Student: Which surface of the target, a bacterial HNH endonuclease, does this antibody Fv cover?
Target: MARPYIPVEVERRVRSTAKNRCGYCLSPQHLVMARLEIDHIKPVSKGGSSEEINLWLACPLCNGYKSDKTTATDPDTGETVELFNPRTQVWSEHFYWTQDGLRIVGKTPTGRATVIALHLSNDPDALEVRSYWVLAGWHPPED
Starting binder: VH: DVQLQESGPSLVKPSQTLSLTCSVTGDSSPGDYWSWIRKFPGNRLEYMGFVTYGGDTNYNPSLKSRISITRDTSKNQYYLDLNSVTTEDTATYYCANLQRGYWGQGTLVTVSA VL: DIVLTQSPATLSVTPGNSVSLSCRASQSVSLFLHWYQQKSHESPRLLIKYAITRMSGIPSRFSGSGSGTDFTLSINSVETEDFGMYFCQQMLGDDVTFGGGTKLEIK

Predicted complex (target, then binder):
């Protein structure tokens, strides 16, 4: 399908509302060489709109792993649940960082399913990059 | 800076619950981890677990059946409960923020009949 | 569990001489290894974090090196206030462990 148009003003608002961080891994734009992408929370391929309510910010890595998924399996319960929605849900209610700042831990069915589905804690390049952010005192985020 | 102070009983009877409080003052943040560590006679240190401001916990697997770490965010206090103690739980107990290197002064707890 | 083995258990040194304390991890902890000093009746004092980063206020005679599984704390020209216990600690993930310690004592 052709990519739907998103007005510049909507994109600017989405980036500002997301505080220029990936909605899933919280990587900030100023530490990521690739531009963070406007992500359809419900993908267009599954009937998601391009209205602002269905948009958020994601880094290319998280967006790539998410692909067109809307659900994933919680490894603890075996249930299929909705992925974390960064526009409507609170990150700290579903995740926390390990003490070393390298891994994201899911603490709800949605959090655990999202960690697995988006590879938030097992991509070796992401872990290595976060380790240098930690050493520099830039990571993890305090809120 | 952050200051930590442990408080609680210095003597606990076997089979009872050891309960300690860590009072935190100063520039703490919601992202901080508040850990409990104990030092046995003979200078062996053992990590017990942490709690975050949001109530997230992680426990040393060797203690997981007996330990609970909780918090009261309105008082900026963090609590250790260790159930079913024996004389082998006699130690100096510290609360700490391991990421920032802040430790309380420690409190000696003796488990004795 | 990641086991940290410190050697030697006791190190006797004359003030003014230099020493090295070893910490070996049973598996890689990358750079997530920290060094503490603990004197009698005091709380542990963080000296070095992330293997090499000296904490503010720690004298420059203390330095750390290593990564992965083999780590060293070096003290150049030991002073009388340096005697006490030294511990390594790893914090990779939420699996925190401490070494058994090295006692630094006057020869």
């Amino acid at each position: 399908m052709a990519r739907p148009y998103i007005p510049v003003e909507v994109e600017r608002r989405v980036r500002s509302t997301a505080k220029n961080r990936c909605g899933y891994c919280l990587s900030p734009q100023h530490l990521v060489m690739a531009r963070l992408e406007i992500d359809h929370i419900k993908p267009v391929s599954k009937g998601g709109s391009s209205e602002e309510i269905n948009l958020w910010l994601a880094c290319p890595l998280c967006n790539g792993y998410k692909s067109d998924k809307t659900t994933a399996t919680d490894p603890d319960t075996g249930e299929t649940v909705e992925l974390f929605n960064p526009r409507t849900q609170v990150w700290s209610e579903h995740f926390y960082w390990t003490q070393d700042g390298l891994r994201i831990v899911g603490k709800t069915p949605t959090g655990r399913a999202t960690v697995i589905a988006l590879h938030l804690s097992n991509d070796p390049d992401a872990l290595e990059v976060r380790s240098y952010w930690v050493l520099a005192g830039w990571h993890p985020p305090e809120d | 800076d952050v200051q930590l102070q442990e408080s609680g009983p210095s003597l606990v009877k076997p089979s009872q619950t050891l309960s300690l409080t860590c009072s935190v003052t100063g520039d703490s943040s919601p992202g901080d981890y508040w850990s409990w560590i104990r030092k046995f006679p003979g200078n062996r240190l053992e990590y017990m677990g942490f709690v975050t401001y949001g109530g997230d916990t992680n426990y040393n697997p060797s203690l997981k059946s007996r330990i609970s770490i909780t918090r009261d965010t309105s008082k900026n206090q963090y609590y250790l409960d260790l159930n079913s103690v024996t004389t082998e739980d006699t130690a100096t107990y510290y609360c700490a923020n391991l990421q920032r290197g802040y430790w309380g002064q420690g409190t000696l707890v003796t488990v004795s009949a | 569990d990641i086991v940290l083995t410190q050697s030697p258990a006791t190190l006797s040194v004359t003030p003014g001489n230099s020493v090295s304390l070893s910490c070996r991890a049973s598996q890689s902890v990358s750079l997530f290894l920290h060094w503490y000093q603990q004197k009698s009746h005091e709380s542990p004092r963080l000296l070095i974090k992330y293997a090499i980063t000296r904490m503010s206020g720690i004298p420059s005679r203390f330095s750390g090196s290593g990564s992965g599984t083999d780590f060293t704390l070096s003290i150049n020209s030991v002073e009388t206030e340096d005697f006490g216990m030294y511990f390594c600690q790893q914090m990779l993930g939420d699996d925190v462990t401490f070494g058994g310690g090295t006692k630094l004592e006057i020869k």

Tutor: It covers a strand and loop from Tyr96 to Leu102, nearby Lys107, and a helix bearing Ser131, Val134 and Leu135. HC and LC mark the binder's heavy and light chains, each numbered sequentially rather than by an antibody scheme. All structures and binding effects here are model predictions, not experimental findings.

Student: How does arginine in place of HC Gly54, which has no steady contact in CDR-H2, affect recognition?

Tutor: Predicted recognition improves. The arginine reaches target Ser92, probably adding contact where glycine offers none. This becomes the parent sequence, the design that later candidates build on and must beat.

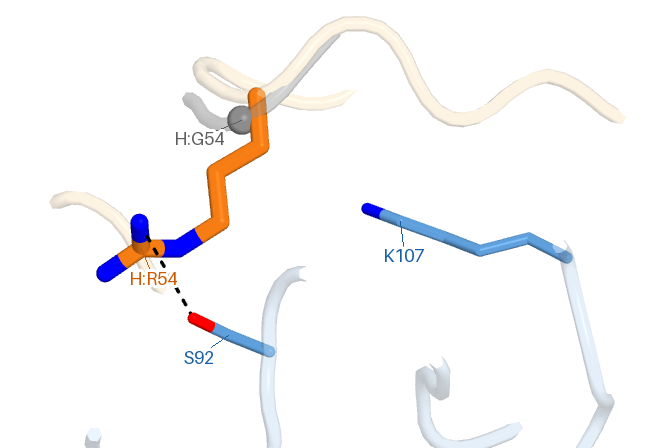
Arginine in place of HC Gly54 near target Ser92 and Lys107, with the old side chain gray, the new orange and target residues blue. Each close-up shows one of several predicted models, with close polar atoms joined by dashes; some don't hold up in repeat predictions, and the text doesn't count them.

Student: HC Asp56 rests against target Tyr96 and forms a salt bridge with target Lys107. What does proline there do to the complex?

Tutor: Weakens it, in the model. Proline touches both residues but cannot pair with the lysine's charge, which likely explains the drop. Aspartate stays.

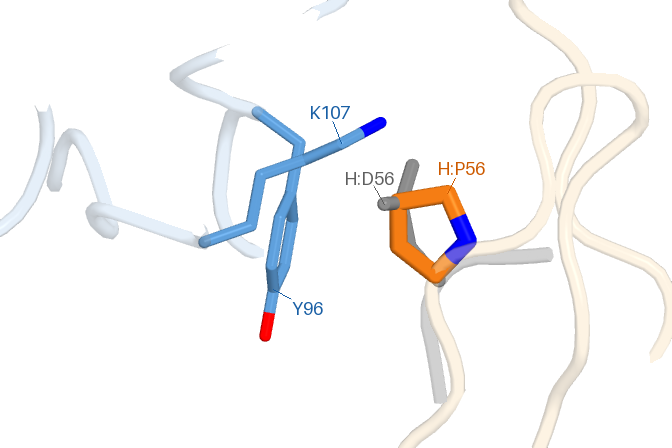
Proline in place of HC Asp56, with target Tyr96 and Lys107.

Student: I'm considering isoleucine in place of LC Leu31 with glutamate in place of LC Asp94. The old residues touch target Leu135 and Thr98, respectively. Better or worse?

Tutor: Worse; predicted binding drops, so neither is kept. Glutamate still meets Thr98, while isoleucine loses steady contact. That loss may matter, but the two effects cannot be separated.

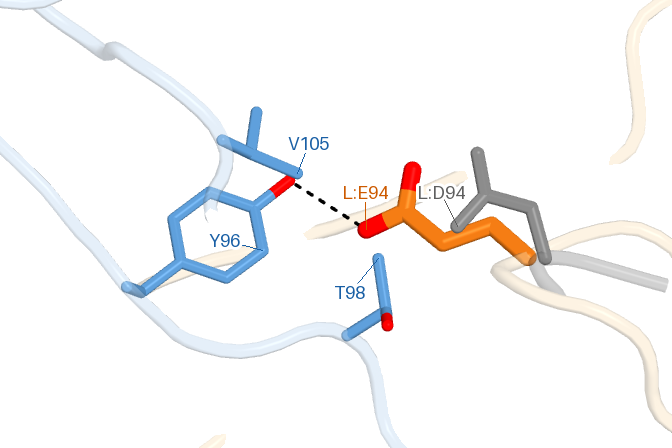
Glutamate in place of LC Asp94, with target Tyr96, Thr98 and Val105.

Student: HC Phe50 lies against target Gln99, and the LC Gly93 backbone hydrogen-bonds to target Asp100. Does a candidate with histidine and asparagine in their respective places bind more tightly?

Tutor: No; computed binding is weaker, and the parent stands. Histidine hydrogen-bonds to target Gln99 and asparagine to target Arg103, but HC Tyr47 and HC Gln99 lose their bonds to the target glutamine. The new bonds may not repay that disruption.

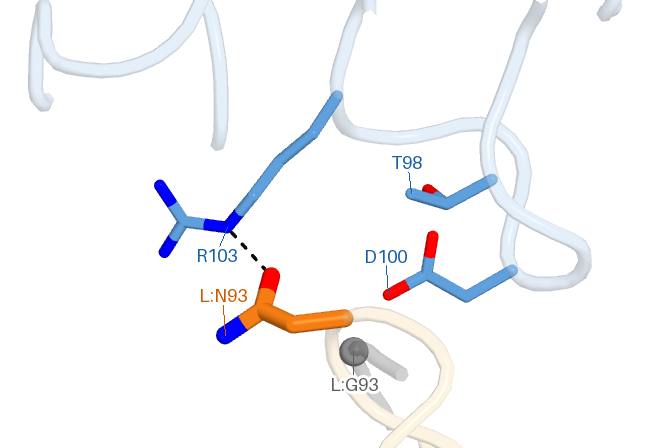
Asparagine in place of LC Gly93, with target Thr98, Asp100 and Arg103.

Student: How does recognition respond to asparagine in place of both HC Gly31, which grazes target Glu142, and LC Asp94, beside target Thr98?

Tutor: It is predicted to improve, giving a new parent sequence. HC Asn31 settles against Glu142. LC Asn94 keeps the Thr98 contact and hydrogen-bonds to target Tyr96 and the target Gln99 backbone. HC Ser35, HC Gln99 and LC Gly93 also gain bonds to that glutamine. A neutral amide may suit this loop better than an acid, though either change could be responsible.

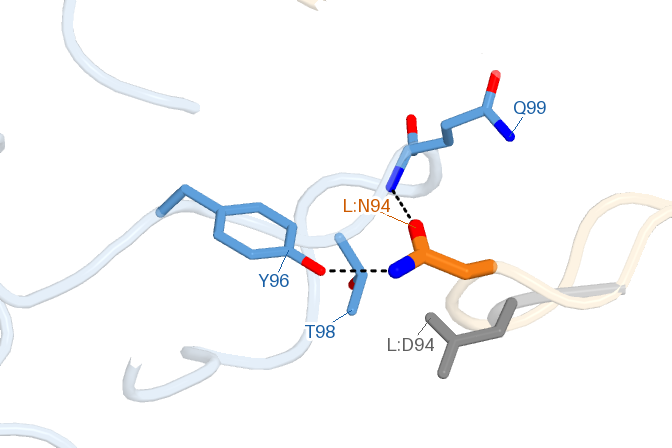
Asparagine in place of LC Asp94, with target Tyr96, Thr98 and Gln99.

Student: What happens to the complex with arginine in place of HC Asn31, serine in place of HC Arg54 and aspartate in place of LC Asn94?

Tutor: Besides the contacts described, HC Arg54 now has a salt bridge to target Asp143. The candidate is predicted to weaken the complex greatly and is set aside. HC Arg31 reaches target Pro140 through Glu142, but serine loses Ser92 and Asp143, aspartate loses the Tyr96 bond, and LC Gly93 loses backbone bonds to the loop. Together, those losses probably outweigh the gain.

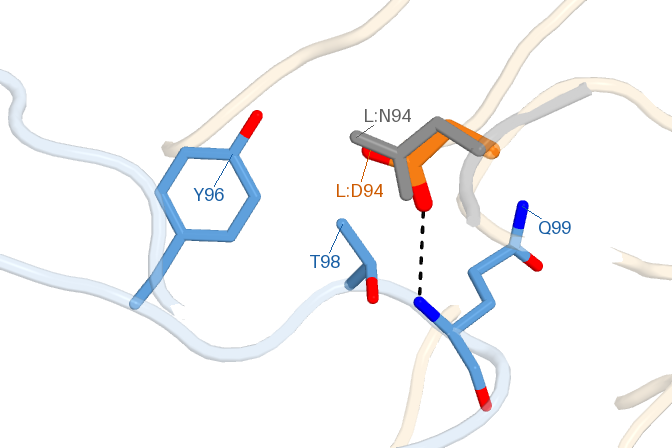
Aspartate in place of LC Asn94, with target Tyr96, Thr98 and Gln99.

Student: Would you order leucine in place of both HC Tyr33 and LC Tyr50, plus arginine in place of LC Asn94?

Tutor: HC Tyr33 bonds to the target Trp97 backbone and touches target Gln99, LC Tyr50 covers target Val134 and Leu135, and LC Asn94 holds the loop. Predicted binding is far worse, so the parent stays. The model finds no reliable arrangement for the complex, leaving no contacts to explain why.

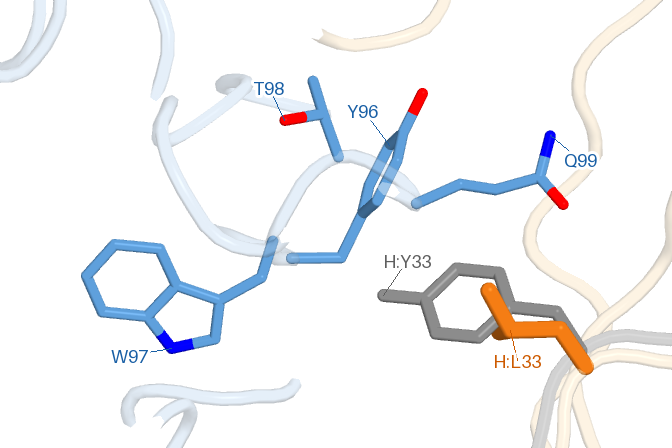
Leucine in place of HC Tyr33, laid onto the parent's pose, with target Tyr96, Trp97, Thr98 and Gln99.

Student: Is binding tighter with phenylalanine in place of HC Tyr33, asparagine in place of HC Ser35 and glutamate in place of LC Leu31?

Tutor: The tyrosine bonds to target Trp97, the serine bonds to target Gln99, and the leucine now only brushes target Leu135. Yes, predicted binding is tighter, and all three enter the parent sequence. Phenylalanine lies against target Tyr96 and Gln99, asparagine keeps the serine's bond, and glutamate remains peripheral. HC Gln99 moves against target Gln99, while HC Tyr47 and Phe50 let go of it and HC Asn31 leaves target Glu142. The hydroxyl seems dispensable, but no single change can claim the gain.

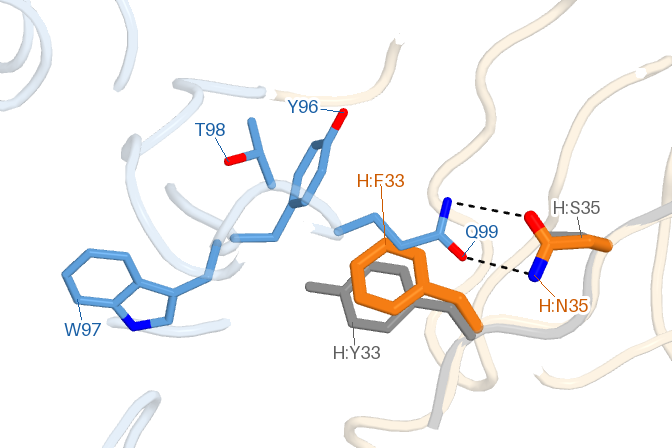
Phenylalanine in place of HC Tyr33 and asparagine in place of HC Ser35, with target Tyr96, Trp97, Thr98 and Gln99.

Student: How is recognition affected by arginine in place of HC Asp56, target Lys107's partner, and leucine in place of LC Tyr50, on target Val134 and Leu135?

Tutor: It suffers badly in the prediction, so both are dropped. The binder shifts: the new arginine pairs with target Asp143, HC Arg54 loses its contacts, and leucine touches target Ser131 instead. Charge repulsion from Lys107 and poorer coverage of the helix may both contribute.

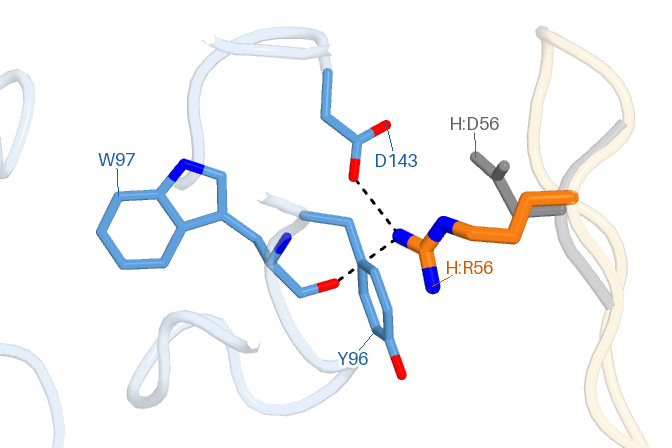
Arginine in place of HC Asp56, with the old binder laid onto the new pose, near target Tyr96, Trp97 and Asp143.

Student: LC Asp95 has no lasting contact with the target. What does serine there do to the strength of the complex?

Tutor: Nothing notable is predicted. Serine makes no steady contact either, which probably explains it. The parent is unchanged.

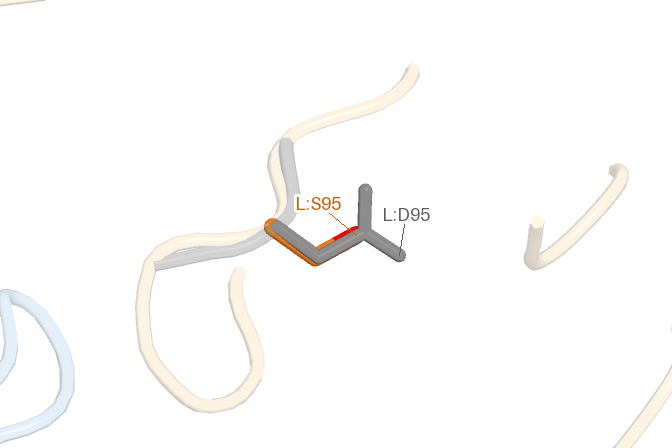
Serine in place of LC Asp95, with no target residue close enough to draw.

Student: Is methionine in place of both HC Phe50, now against target Tyr96, and LC Leu92, skimming target Asp100, better or worse?

Tutor: Worse, by prediction, so neither is adopted. Both methionines keep those contacts, but HC Gln99 loses its hold on target Gln99, even as HC Tyr47 regains a bond. Perhaps a rigid ring supports this site better than a flexible chain.

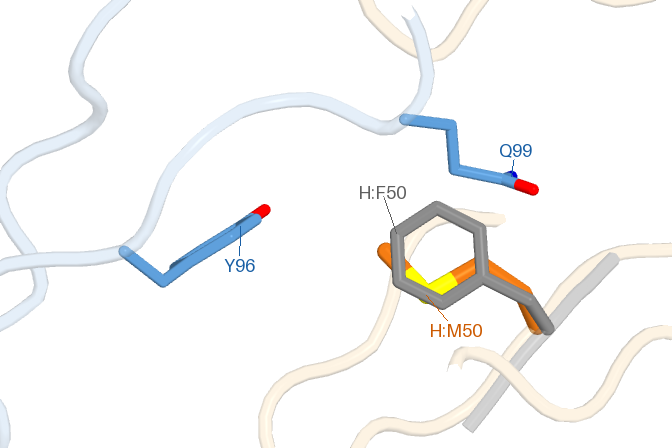
Methionine in place of HC Phe50, with target Tyr96 and Gln99.

Student: Does binding tighten with methionine in place of HC Asn35, isoleucine in place of HC Phe50 and leucine in place of LC Met91?

Tutor: HC Asn35 bonds to target Gln99, LC Met91 lies against it, and HC Phe50 meets target Tyr96. No; binding is expected to be far weaker, and the parent remains. No dependable pose emerges, so any reason is a guess, though methionine cannot replace the amide's hydrogen bonding.

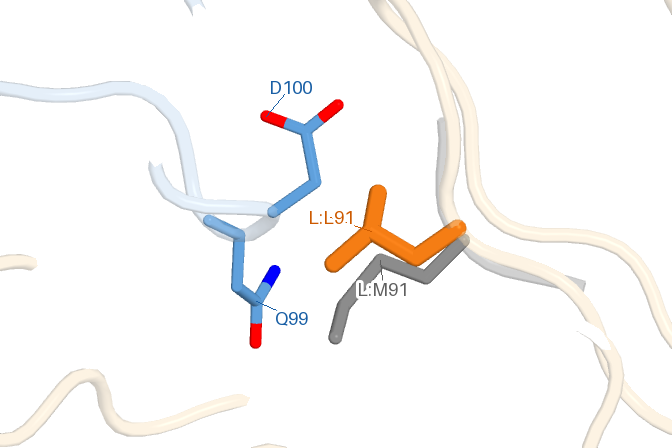
Leucine in place of LC Met91, laid onto the parent's pose, with target Gln99 and Asp100.

Student: HC Leu98 is at the fringe of target Gln99, and LC Met91 presses against it. How do isoleucine and phenylalanine in their respective places affect recognition?

Tutor: Predicted recognition looks essentially the same, so the parent is kept. Isoleucine stays marginal, and phenylalanine rests on target Asp100 instead, apparently trading one contact for another.

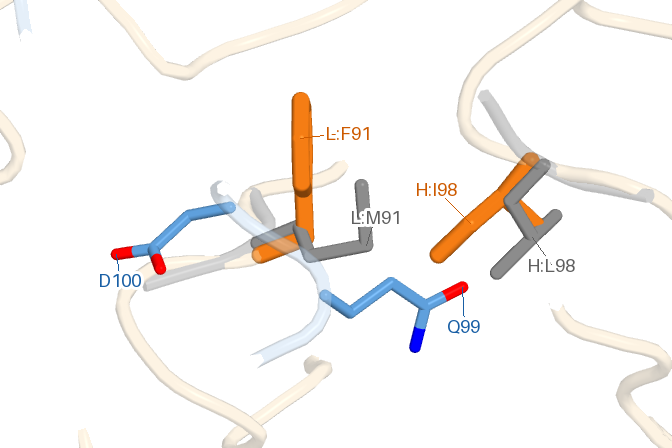
Phenylalanine in place of LC Met91 and isoleucine in place of HC Leu98, with target Gln99 and Asp100.

Student: What does histidine in place of LC Asn94, which engages target Tyr96, Thr98 and the Gln99 backbone, do to the complex?

Tutor: Weakens it, the model says, so asparagine stays. Histidine retains Tyr96 and Thr98 but loses the backbone bond, and LC Gly93 loses its backbone pairing with the loop. The bulkier ring probably disturbs that close fit.

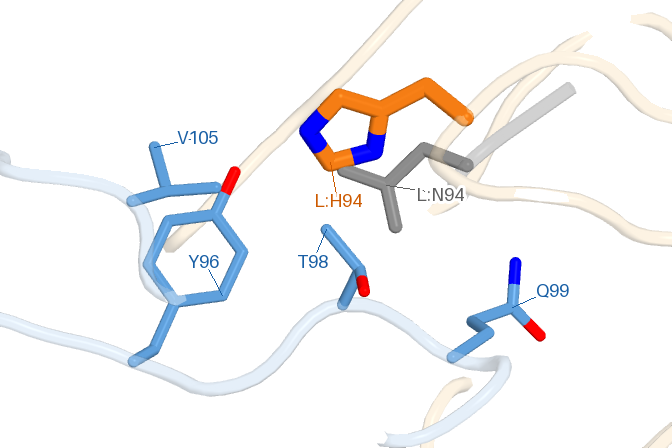
Histidine in place of LC Asn94, with target Tyr96, Thr98, Gln99 and Val105.

Student: Should I order phenylalanine in place of HC Asp56, paired with target Lys107, and proline in place of LC Gly93, whose backbone bonds to target Gln99 and Asp100?

Tutor: Predicted binding is far worse, so the parent stands. Phenylalanine touches target Tyr96 and Lys107 without a salt bridge. Proline, which has no backbone NH, touches target Arg103 but loses glycine's bonds. Both losses plausibly contribute.

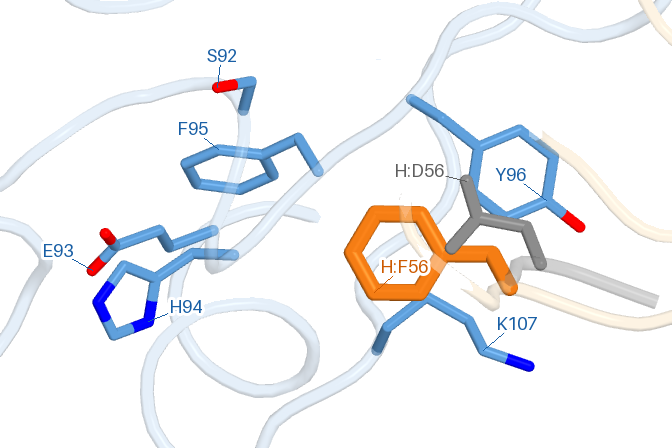
Phenylalanine in place of HC Asp56, with target Ser92, Glu93, His94, Phe95, Tyr96 and Lys107.

Student: Which design is best overall?

Tutor: The parent carrying HC Asn31, Phe33, Asn35 and Arg54 with LC Glu31 and Asn94. It is predicted to bind far better than the start, with a confidently modelled interface.
Final binder: VH: DVQLQESGPSLVKPSQTLSLTCSVTGDSSPNDFWNWIRKFPGNRLEYMGFVTYRGDTNYNPSLKSRISITRDTSKNQYYLDLNSVTTEDTATYYCANLQRGYWGQGTLVTVSA VL: DIVLTQSPATLSVTPGNSVSLSCRASQSVSEFLHWYQQKSHESPRLLIKYAITRMSGIPSRFSGSGSGTDFTLSINSVETEDFGMYFCQQMLGNDVTFGGGTKLEIK

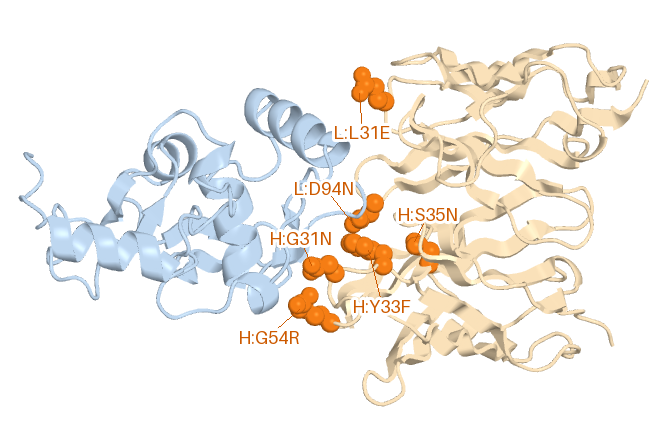
The final complex, with the target pale blue, the binder pale orange and side chains that differ from the start as orange spheres.

Student: What does this target want from a binder?

Tutor: The predictions favor a close fit around target Gln99 and its loop: amides at HC 35, HC 99 and LC 94, glycine at LC 93 for backbone pairing, and a hydrophobic residue at LC 91. They favor aromatic rings at HC 33 and 50 against target Tyr96, and LC Phe32 and Tyr50 over the helix. Charges do best matched, with HC Asp56 facing target Lys107 and HC Arg54 reaching target Ser92 and Asp143.

They argue against removing those salt bridges, putting charge or bulk at LC 94, replacing LC Gly93, or trading the rings for non-aromatic side chains. The evidence on the glycine and the rings comes only from combined changes, so it is less certain.